Stepwise changes to a nanobody against a Rieske domain-containing protein

The target was a Rieske domain-containing protein from Cytophagales.

Target sequence, possibly a single domain of the protein: MAWHKLFNSSAEAKAAIPLTKAKLFIIDGQRICLAQTAAGFFAVDDECPHLGESLSKGTTNYLNEVVCPWHNYRYNLNNGAECKYRTRSVKTYSIKEEAAGLYIEV

Starting nanobody, numbered sequentially rather than by an antibody scheme: QVQLQESGGGLVQPGGSLRLSCAASGFTFSSAAMYWVRQAPEKGLEWVSTIRSSDGTPYYKDSVKGRFTVSRDNAKNTLYLQMNSLKPEDAAQYYCAKPKGAVVFVDGNLAEYFYRGQGTQVTVSS

A model of the two together, with the target as the first chain:
């Protein structure tokens, strides 16, 4: 696993991914959903465990979850758990926010 | 020196098909994830499709999923895009793209992330 720079500053990250939104990154060919909540930035696999919808097309909420836009399945962004434990958890990735930028470990 | 040359564009009617090809040289093709990106007039570059190097897994922008098929022939250093059921909104200059680094922000300025060729024009007229 290695750290990758996603943005050169927190301001750039917040402009690109507004609060409650998520965006798609492809890192070494792997699709990753980067989401912003009031608690900061979080990363999960982009494929919804339910039926494969893109989580980056969804939104986040005040419960620190990403909400899949197809069937509104909700996944905790800290640990990936689905809110009613009906599916497998989504894989999460470490994010660090530093003076030099926003980074992900993949 | 990375070199990418696209071909196979043309004029088709809505619902028609085209097959794009991209000849690659100057890097180890079989080790690179490869991309198709496109640019409509007066718009920025848009991500269309990715194919992984490790297992050949394809990914697609939602609006083309089910209509477009990306493939690669590592023996010929060639990337392909089969485009079926073409729509007027698919009209664009299509570019074969090799990422400069590990990270691609799909909604970002894609010109910053890719080496690309001269492109091939796809025109869909009603």
């Amino acid at each position: 696993m290695a750290w990758h720079k996603l943005f050169n500053s927190s301001a750039e990250a917040k402009a690109a991914i507004p609060l409650t939104k998520a965006k798609l990154f492809i890192i070494d060919g792997q699709r990753i959903c980067l989401a912003q909540t009031a608690a900061g930035f979080f990363a999960v696999d982009d494929e919804c465990p339910h039926l494969g919808e893109s989580l980056s097309k969804g939104t986040t909420n005040y419960l620190n979850e990403v909400v899949c836009p197809w069937h509104n399945y909700r996944y905790n962004l800290n640990n990936g758990a689905e809110c009613k434990y009906r599916t497998r958890s989504v894989k999460t990735y470490s994010i660090k926010e530093e003076a030099a930028g926003l980074y992900i470990e993949v | 020196q990375v070199q990418l040359q696209e071909s196979g564009g043309g004029l088709v009617q809505p619902g028609g098909s085209l097959r794009l090809s991209c000849a690659a040289s100057g890097f180890t093709f079989s080790s690179a994830a490869m991309y198709w990106v496109r640019q409509a007039p007066e718009k920025g570059l848009e991500w269309v499709s990715t194919i992984r190097s490790s297992d050949g897994t394809p990914y697609y922008k939602d609006s083309v999923k089910g209509r477009f098929t990306v493939s690669r022939d590592n023996a010929k250093n060639t990337l392909y895009l089969q485009m079926n059921s073409l729509k007027p909104e698919d009209a664009a200059q299509y570019y074969c793209a090799k990422p400069k680094g590990a990270v691609v922000f799909v909604d970002g300025n894609l010109a910053e992330y890719f080496y690309r060729g001269q492109g091939t024009q796809v025109t869909v007229s009603s």

All structures and binding effects described here were computed and would need to be confirmed by experiment.

Under the first step's changes, V104→F and D107→A in the binder's CDR3, predicted binding was far worse. V104 had formed a backbone hydrogen bond with target I26, and D107 a salt bridge with target K23. The variant could not be placed reliably on the target, and neither change could be blamed alone. The starting nanobody remained the working design.

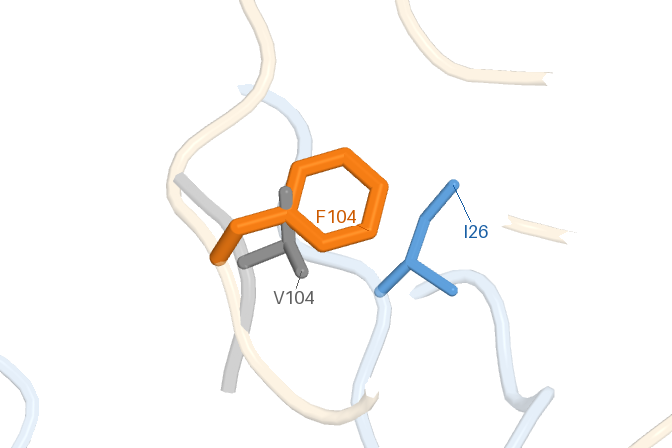
V104→F beside target I26, with the old side chain in gray, the new one in orange and the target in blue. The close-ups each come from a single predicted structure, whose polar contacts are dashed; the text follows the consensus of the predictions, so the two can differ.

A comparison of A102→P, also in CDR3, with the working design gave a predicted tie, and the change was not kept. Like alanine, proline lay against target H4 and bonded through its backbone to target D28. Proline has no amide hydrogen, so this position presumably contributed its carbonyl to that bond.

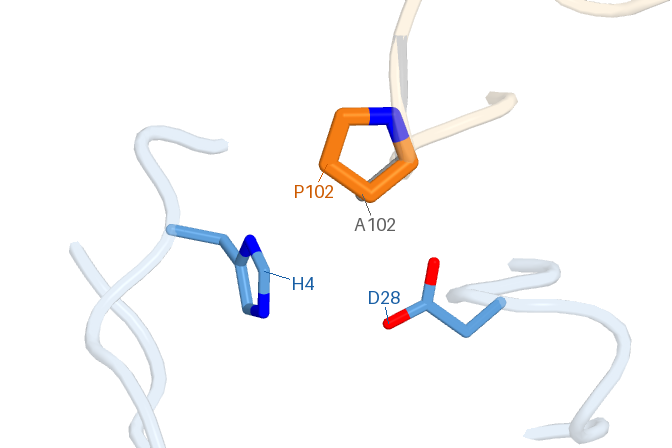
A102→P with target H4 and D28.

Grafting A102→N and F105→W onto the working design greatly loosened its predicted grip. Binder F105 had nestled among target F7, A16, K23 and F25, a largely nonpolar patch well suited to a phenyl ring. Tryptophan may have been too large there, but no dependable complex emerged, and this step did not separate the changes.

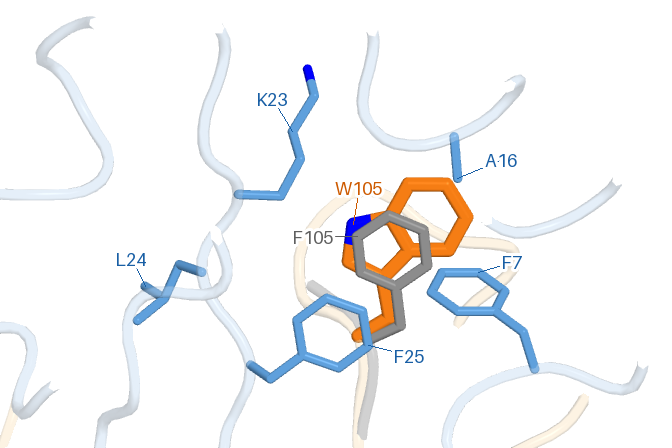
F105→W with target F7, A16, K23, L24 and F25.

For R52→A in CDR2 with V106→Y in CDR3, the predicted outcome was a large loss of affinity. R52 had rested on target G29, while V106 had bonded to the backbone of target L24 and packed against L24 and I26. The variant's placement was uncertain; lost arginine packing or crowding by tyrosine could have been responsible.

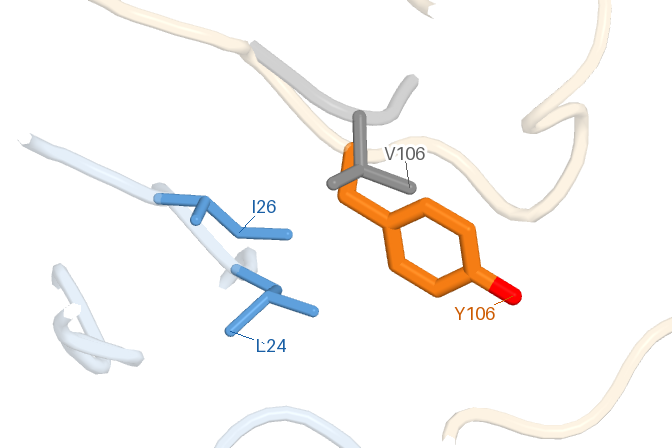
V106→Y with target L24 and I26.

V104→H alone in the binder was expected to lower affinity sharply. Valine's bond to target I26 used only backbone atoms, yet histidine left no credible bound structure. Because β-branched residues favor extended strands, valine may have helped shape CDR3 for pairing with the target strand.

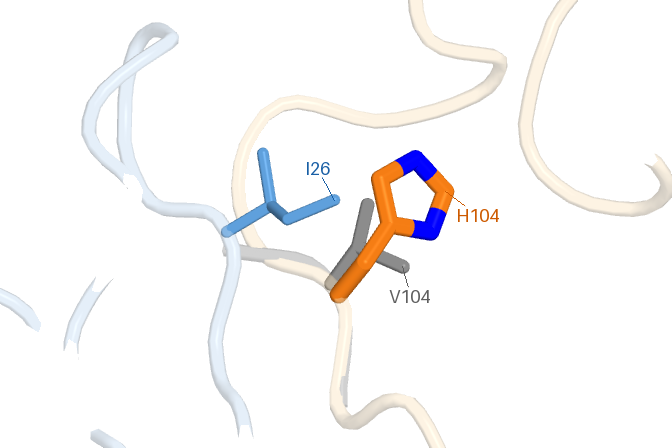
V104→H with target I26.

Under T50→W in CDR2 and V103→E in CDR3, modelled binding was far worse. T50 had only grazed target I26, whereas V103 had packed against target H4, L6, F25 and I27. Burying a charge among those mostly hydrophobic residues would probably be costly, although the tryptophan could also have interfered. No reliable structure was available to distinguish these explanations.

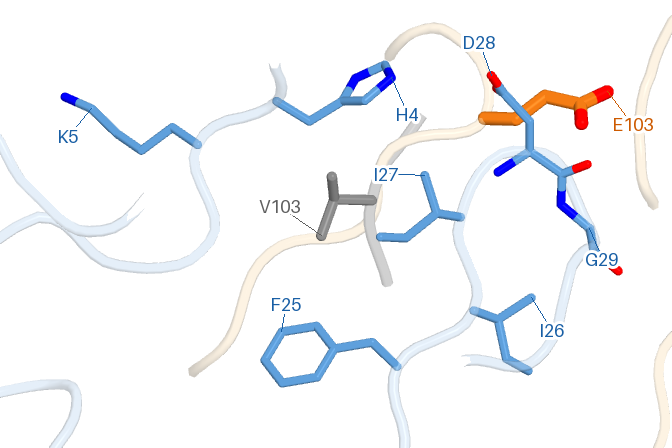
V103→E, laid onto the earlier design's pose, with target H4, K5 and F25 through G29.

Setting the CDR3 pair F105→L and Y113→I against the working design gave the working design a large predicted advantage. Y113 had made no consistent contact with the target, while F105 had sat against the aromatic target residues F7 and F25. Loss of that ring packing was a plausible cause, but the binding mode was unresolved, and an indirect role for Y113 remained possible.

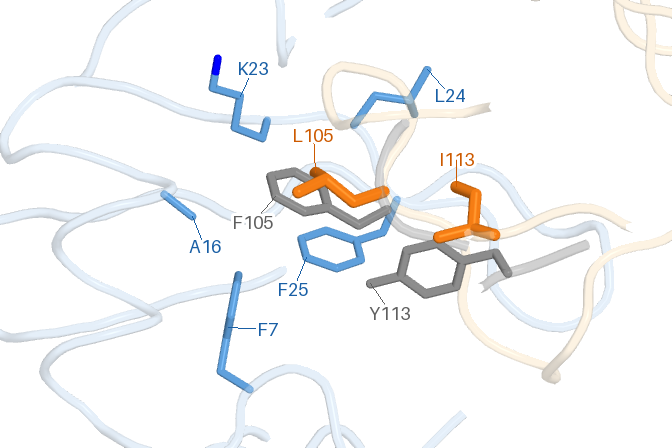
F105→L and Y113→I with target F7, A16, K23, L24 and F25.

Introducing A102→W greatly weakened the modelled hold on the target. Tryptophan preserved alanine's contacts and added packing on target D28, but contacts elsewhere were rearranged. Binder A33 reached target D28 and binder Y35 bonded to target G29, while framework W47 moved from target I26 to R31. Binder Y59 left target R31, and binder D62 lost its salt bridge with target K57. The bulky ring seemed to fit only at the expense of the wider interface.

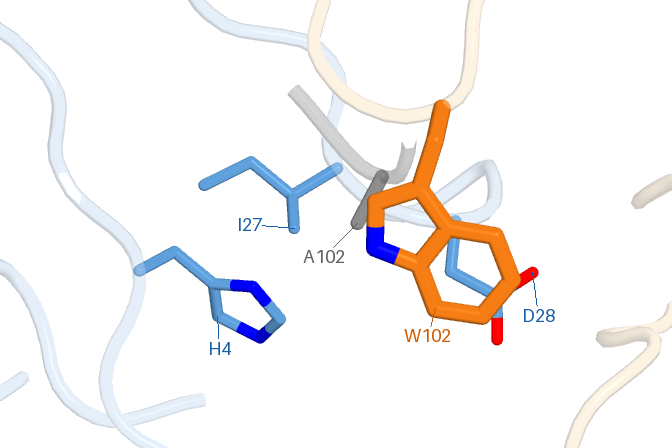
A102→W with target H4, I27 and D28.

The predicted result of V104→W was a large loss of affinity. Where valine had paired with the backbone of target I26, tryptophan gave no well-defined complex. As with histidine, a ring appeared to be a poor substitute for a compact, branched side chain.

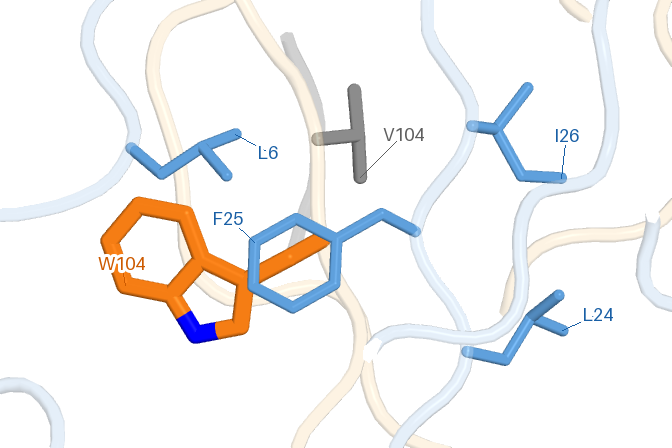
V104→W with target L6, L24, F25 and I26.

D107→E in the binder was expected to lower affinity. The charge was conserved, but the salt bridge with target K23 disappeared and glutamate found no stable partner. Its extra methylene may have misplaced the carboxylate in this design. New packing of binder W47 on target R31 and binder Y59 on target Q30 evidently did not compensate.

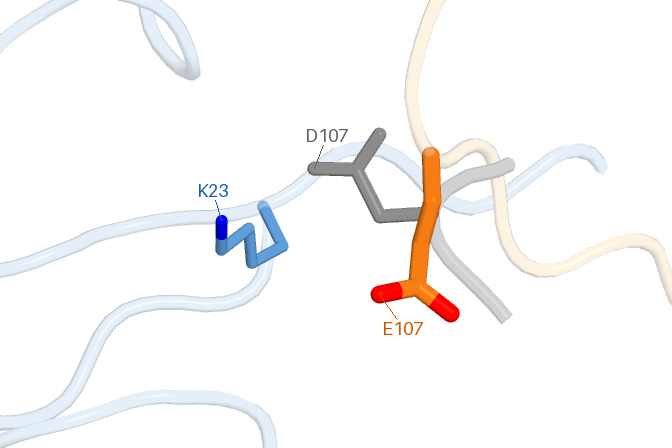
D107→E with target K23.

With A102→R, computed binding was worse. Arginine retained the contact with target H4 and the backbone bond to target D28, and added both packing and a salt bridge with D28. These apparently favorable contacts did not explain the loss.

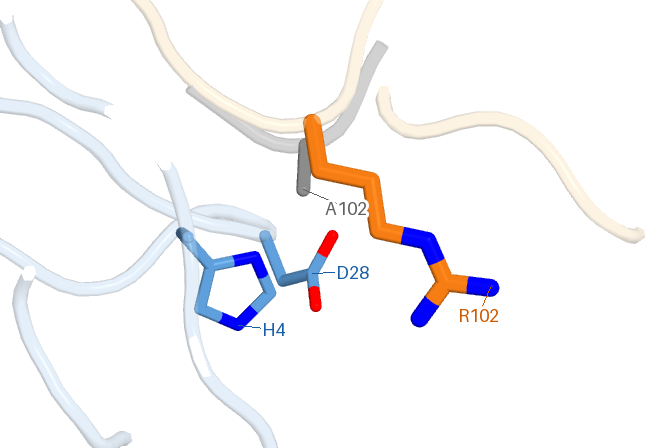
A102→R with target H4 and D28.

Between A102→N alone and the working design, the prediction favored the working design. Asparagine also kept alanine's contacts and pressed against target D28, suggesting that the site preferred compact, nonpolar residues to extra contact. The loss was milder than when F105→W had accompanied it, implying that the tryptophan had added harm of its own.

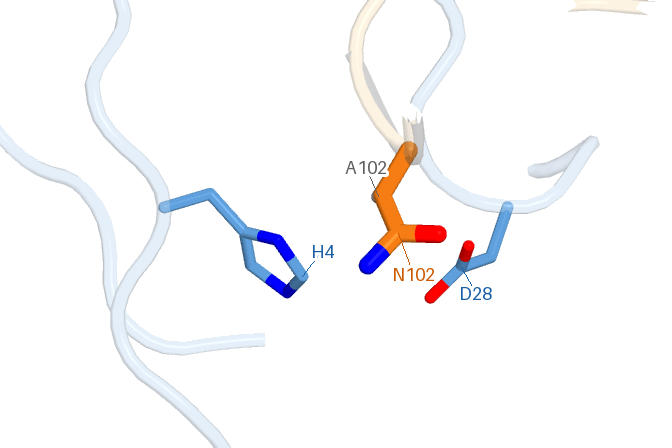
A102→N with target H4 and D28.

Placing V104→R in the working design greatly loosened its predicted grip. The pairing with target I26 could no longer be modelled with confidence. Histidine, tryptophan and arginine had each been costly alone, consistent with a need for valine's small size or strand preference.

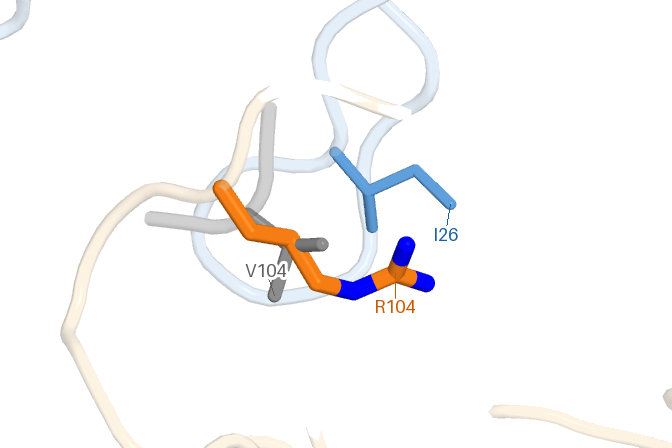
V104→R with target I26.

For A33→S in CDR1, the predicted outcome was a gain of affinity, and the variant became the working design. Alanine had just brushed target G29, and serine lightly touched both D28 and G29. A hydroxyl may have suited this polar target loop, although such faint contacts did not establish the reason.

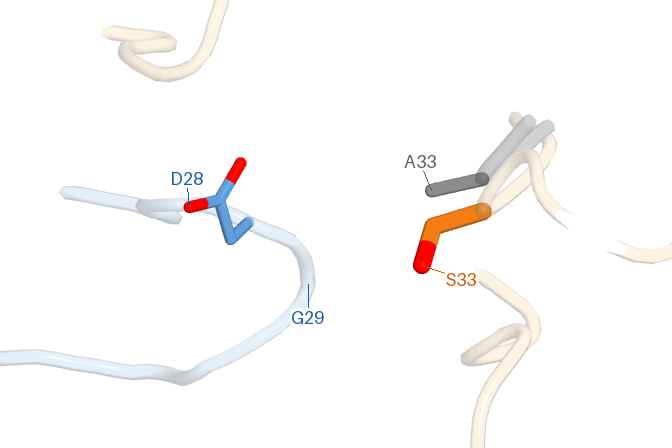
A33→S with target D28 and G29.

T50→R with V104→I was expected to reduce affinity greatly relative to the new working design. Isoleucine kept the backbone bond to target I26, while arginine replaced threonine's marginal contact there with a bond to the backbone of target G29 and packing on G29 and Q30. The binder shifted: its S33 and Y35 gained hydrogen bonds to the target loop, but its Y35 and W47 came off target I26, and its R52 off G29. The new polar contacts may not have repaid the lost packing, and neither change was tested alone.

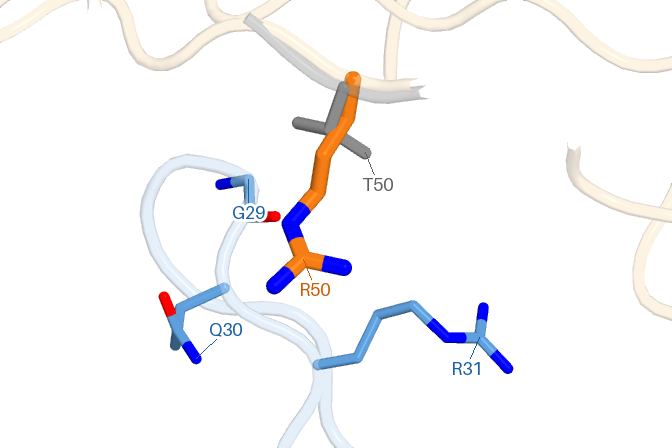
T50→R with target G29, Q30 and R31, the old binder laid onto the new pose.

Under S33→N and A102→P, predicted binding was better, and both changes were carried forward. Asparagine, like serine, only skimmed target D28 and G29, and proline reproduced alanine's contacts with target H4 and D28, so the contacts left the gain unexplained. Proline's earlier neutral result pointed toward asparagine or the combination.

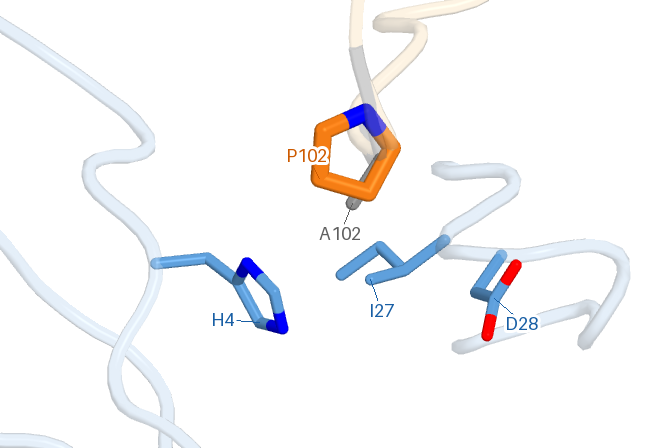
A102→P with target H4, I27 and D28.

Comparing N33→H plus D107→E with the working design gave the predicted advantage to the variant, which replaced it. Where asparagine had hardly reached the loop, histidine packed on target D28 and G29 and hydrogen-bonded to their backbones and to the D28 side chain. Binder Y59 also gained a bond to the backbone of target G29. This time E107 kept the salt bridge with target K23 and packed against it. Since D107→E alone had been unfavorable in the starting design, histidine was the likelier source of the gain, though glutamate may have helped in this setting.

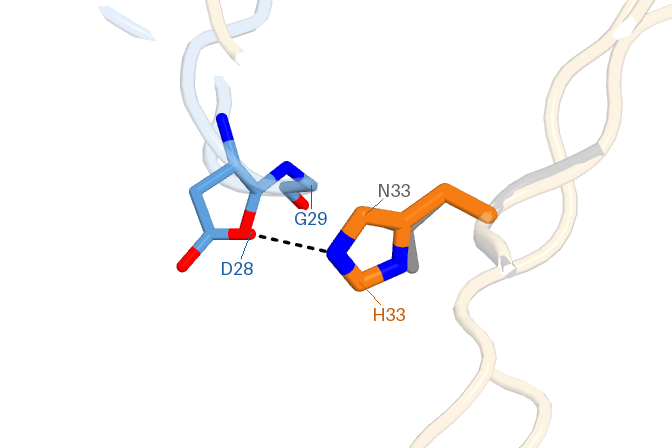
N33→H with target D28 and G29.

Adding Y59→N in CDR2 and F105→R in CDR3 weakened the predicted grip, and neither was kept. Asparagine still touched target R31 but lacked tyrosine's bond to target G29. Arginine stayed against target F7, A16 and F25 but lost K23, whose positive charge may have repelled it. Binder H33 also lost its bond to target G29, and binder P102 and E107 their packing on target D28 and K23, respectively. New contacts with target Q30 and R31, including a salt bridge from binder D62, apparently did not offset these losses.

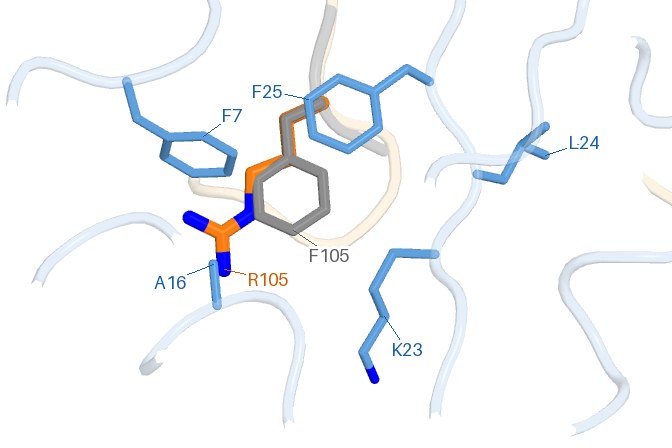
F105→R with target F7, A16, K23, L24 and F25.

The best design overall carried A33→H, A102→P and D107→E. It was predicted to bind far better than the starting nanobody, and its interface was modelled with confidence.

Final sequence: QVQLQESGGGLVQPGGSLRLSCAASGFTFSSAHMYWVRQAPEKGLEWVSTIRSSDGTPYYKDSVKGRFTVSRDNAKNTLYLQMNSLKPEDAAQYYCAKPKGPVVFVEGNLAEYFYRGQGTQVTVSS

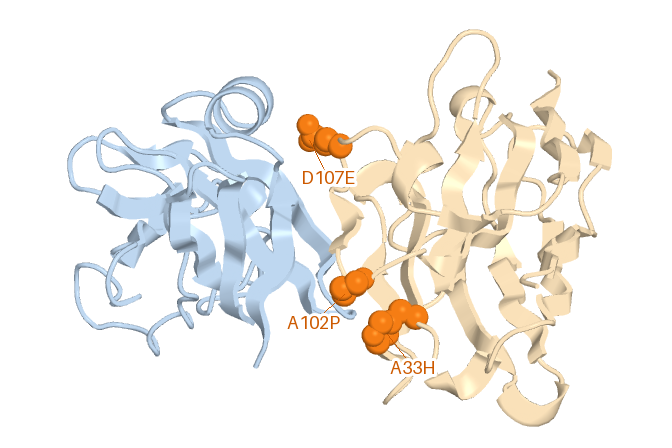
The whole final complex, with the target in pale blue, the binder in pale orange and the side chains that differ from the start as orange spheres.

Overall, the predictions favored a binder whose CDR3 paired with target L24, I26 and D28 through the backbone at positions 106, 104 and 102. The preferred side chains along this stretch were compact alanine or proline at 102, valine at 103, 104 and 106, and phenylalanine at 105 against the target patch around F7 and F25. The evidence was most direct at 102 and 104, since the others were changed only in pairs. An acidic residue at binder position 107 appeared useful when it reached target K23, and position 33 favored a polar side chain, with histidine engaging the target's D28–G29 loop most fully. Support came from binder Y35 and W47 on target I26, binder R52 and Y59 around target G29 and R31, and binder D62 on target K57. The predictions argued against large residues at 104, bulky or polar ones at 102, and gaining local contacts at the expense of that supporting packing. More tentatively, they disfavored charge at 103 or 105 and a change of size at 105 or 106.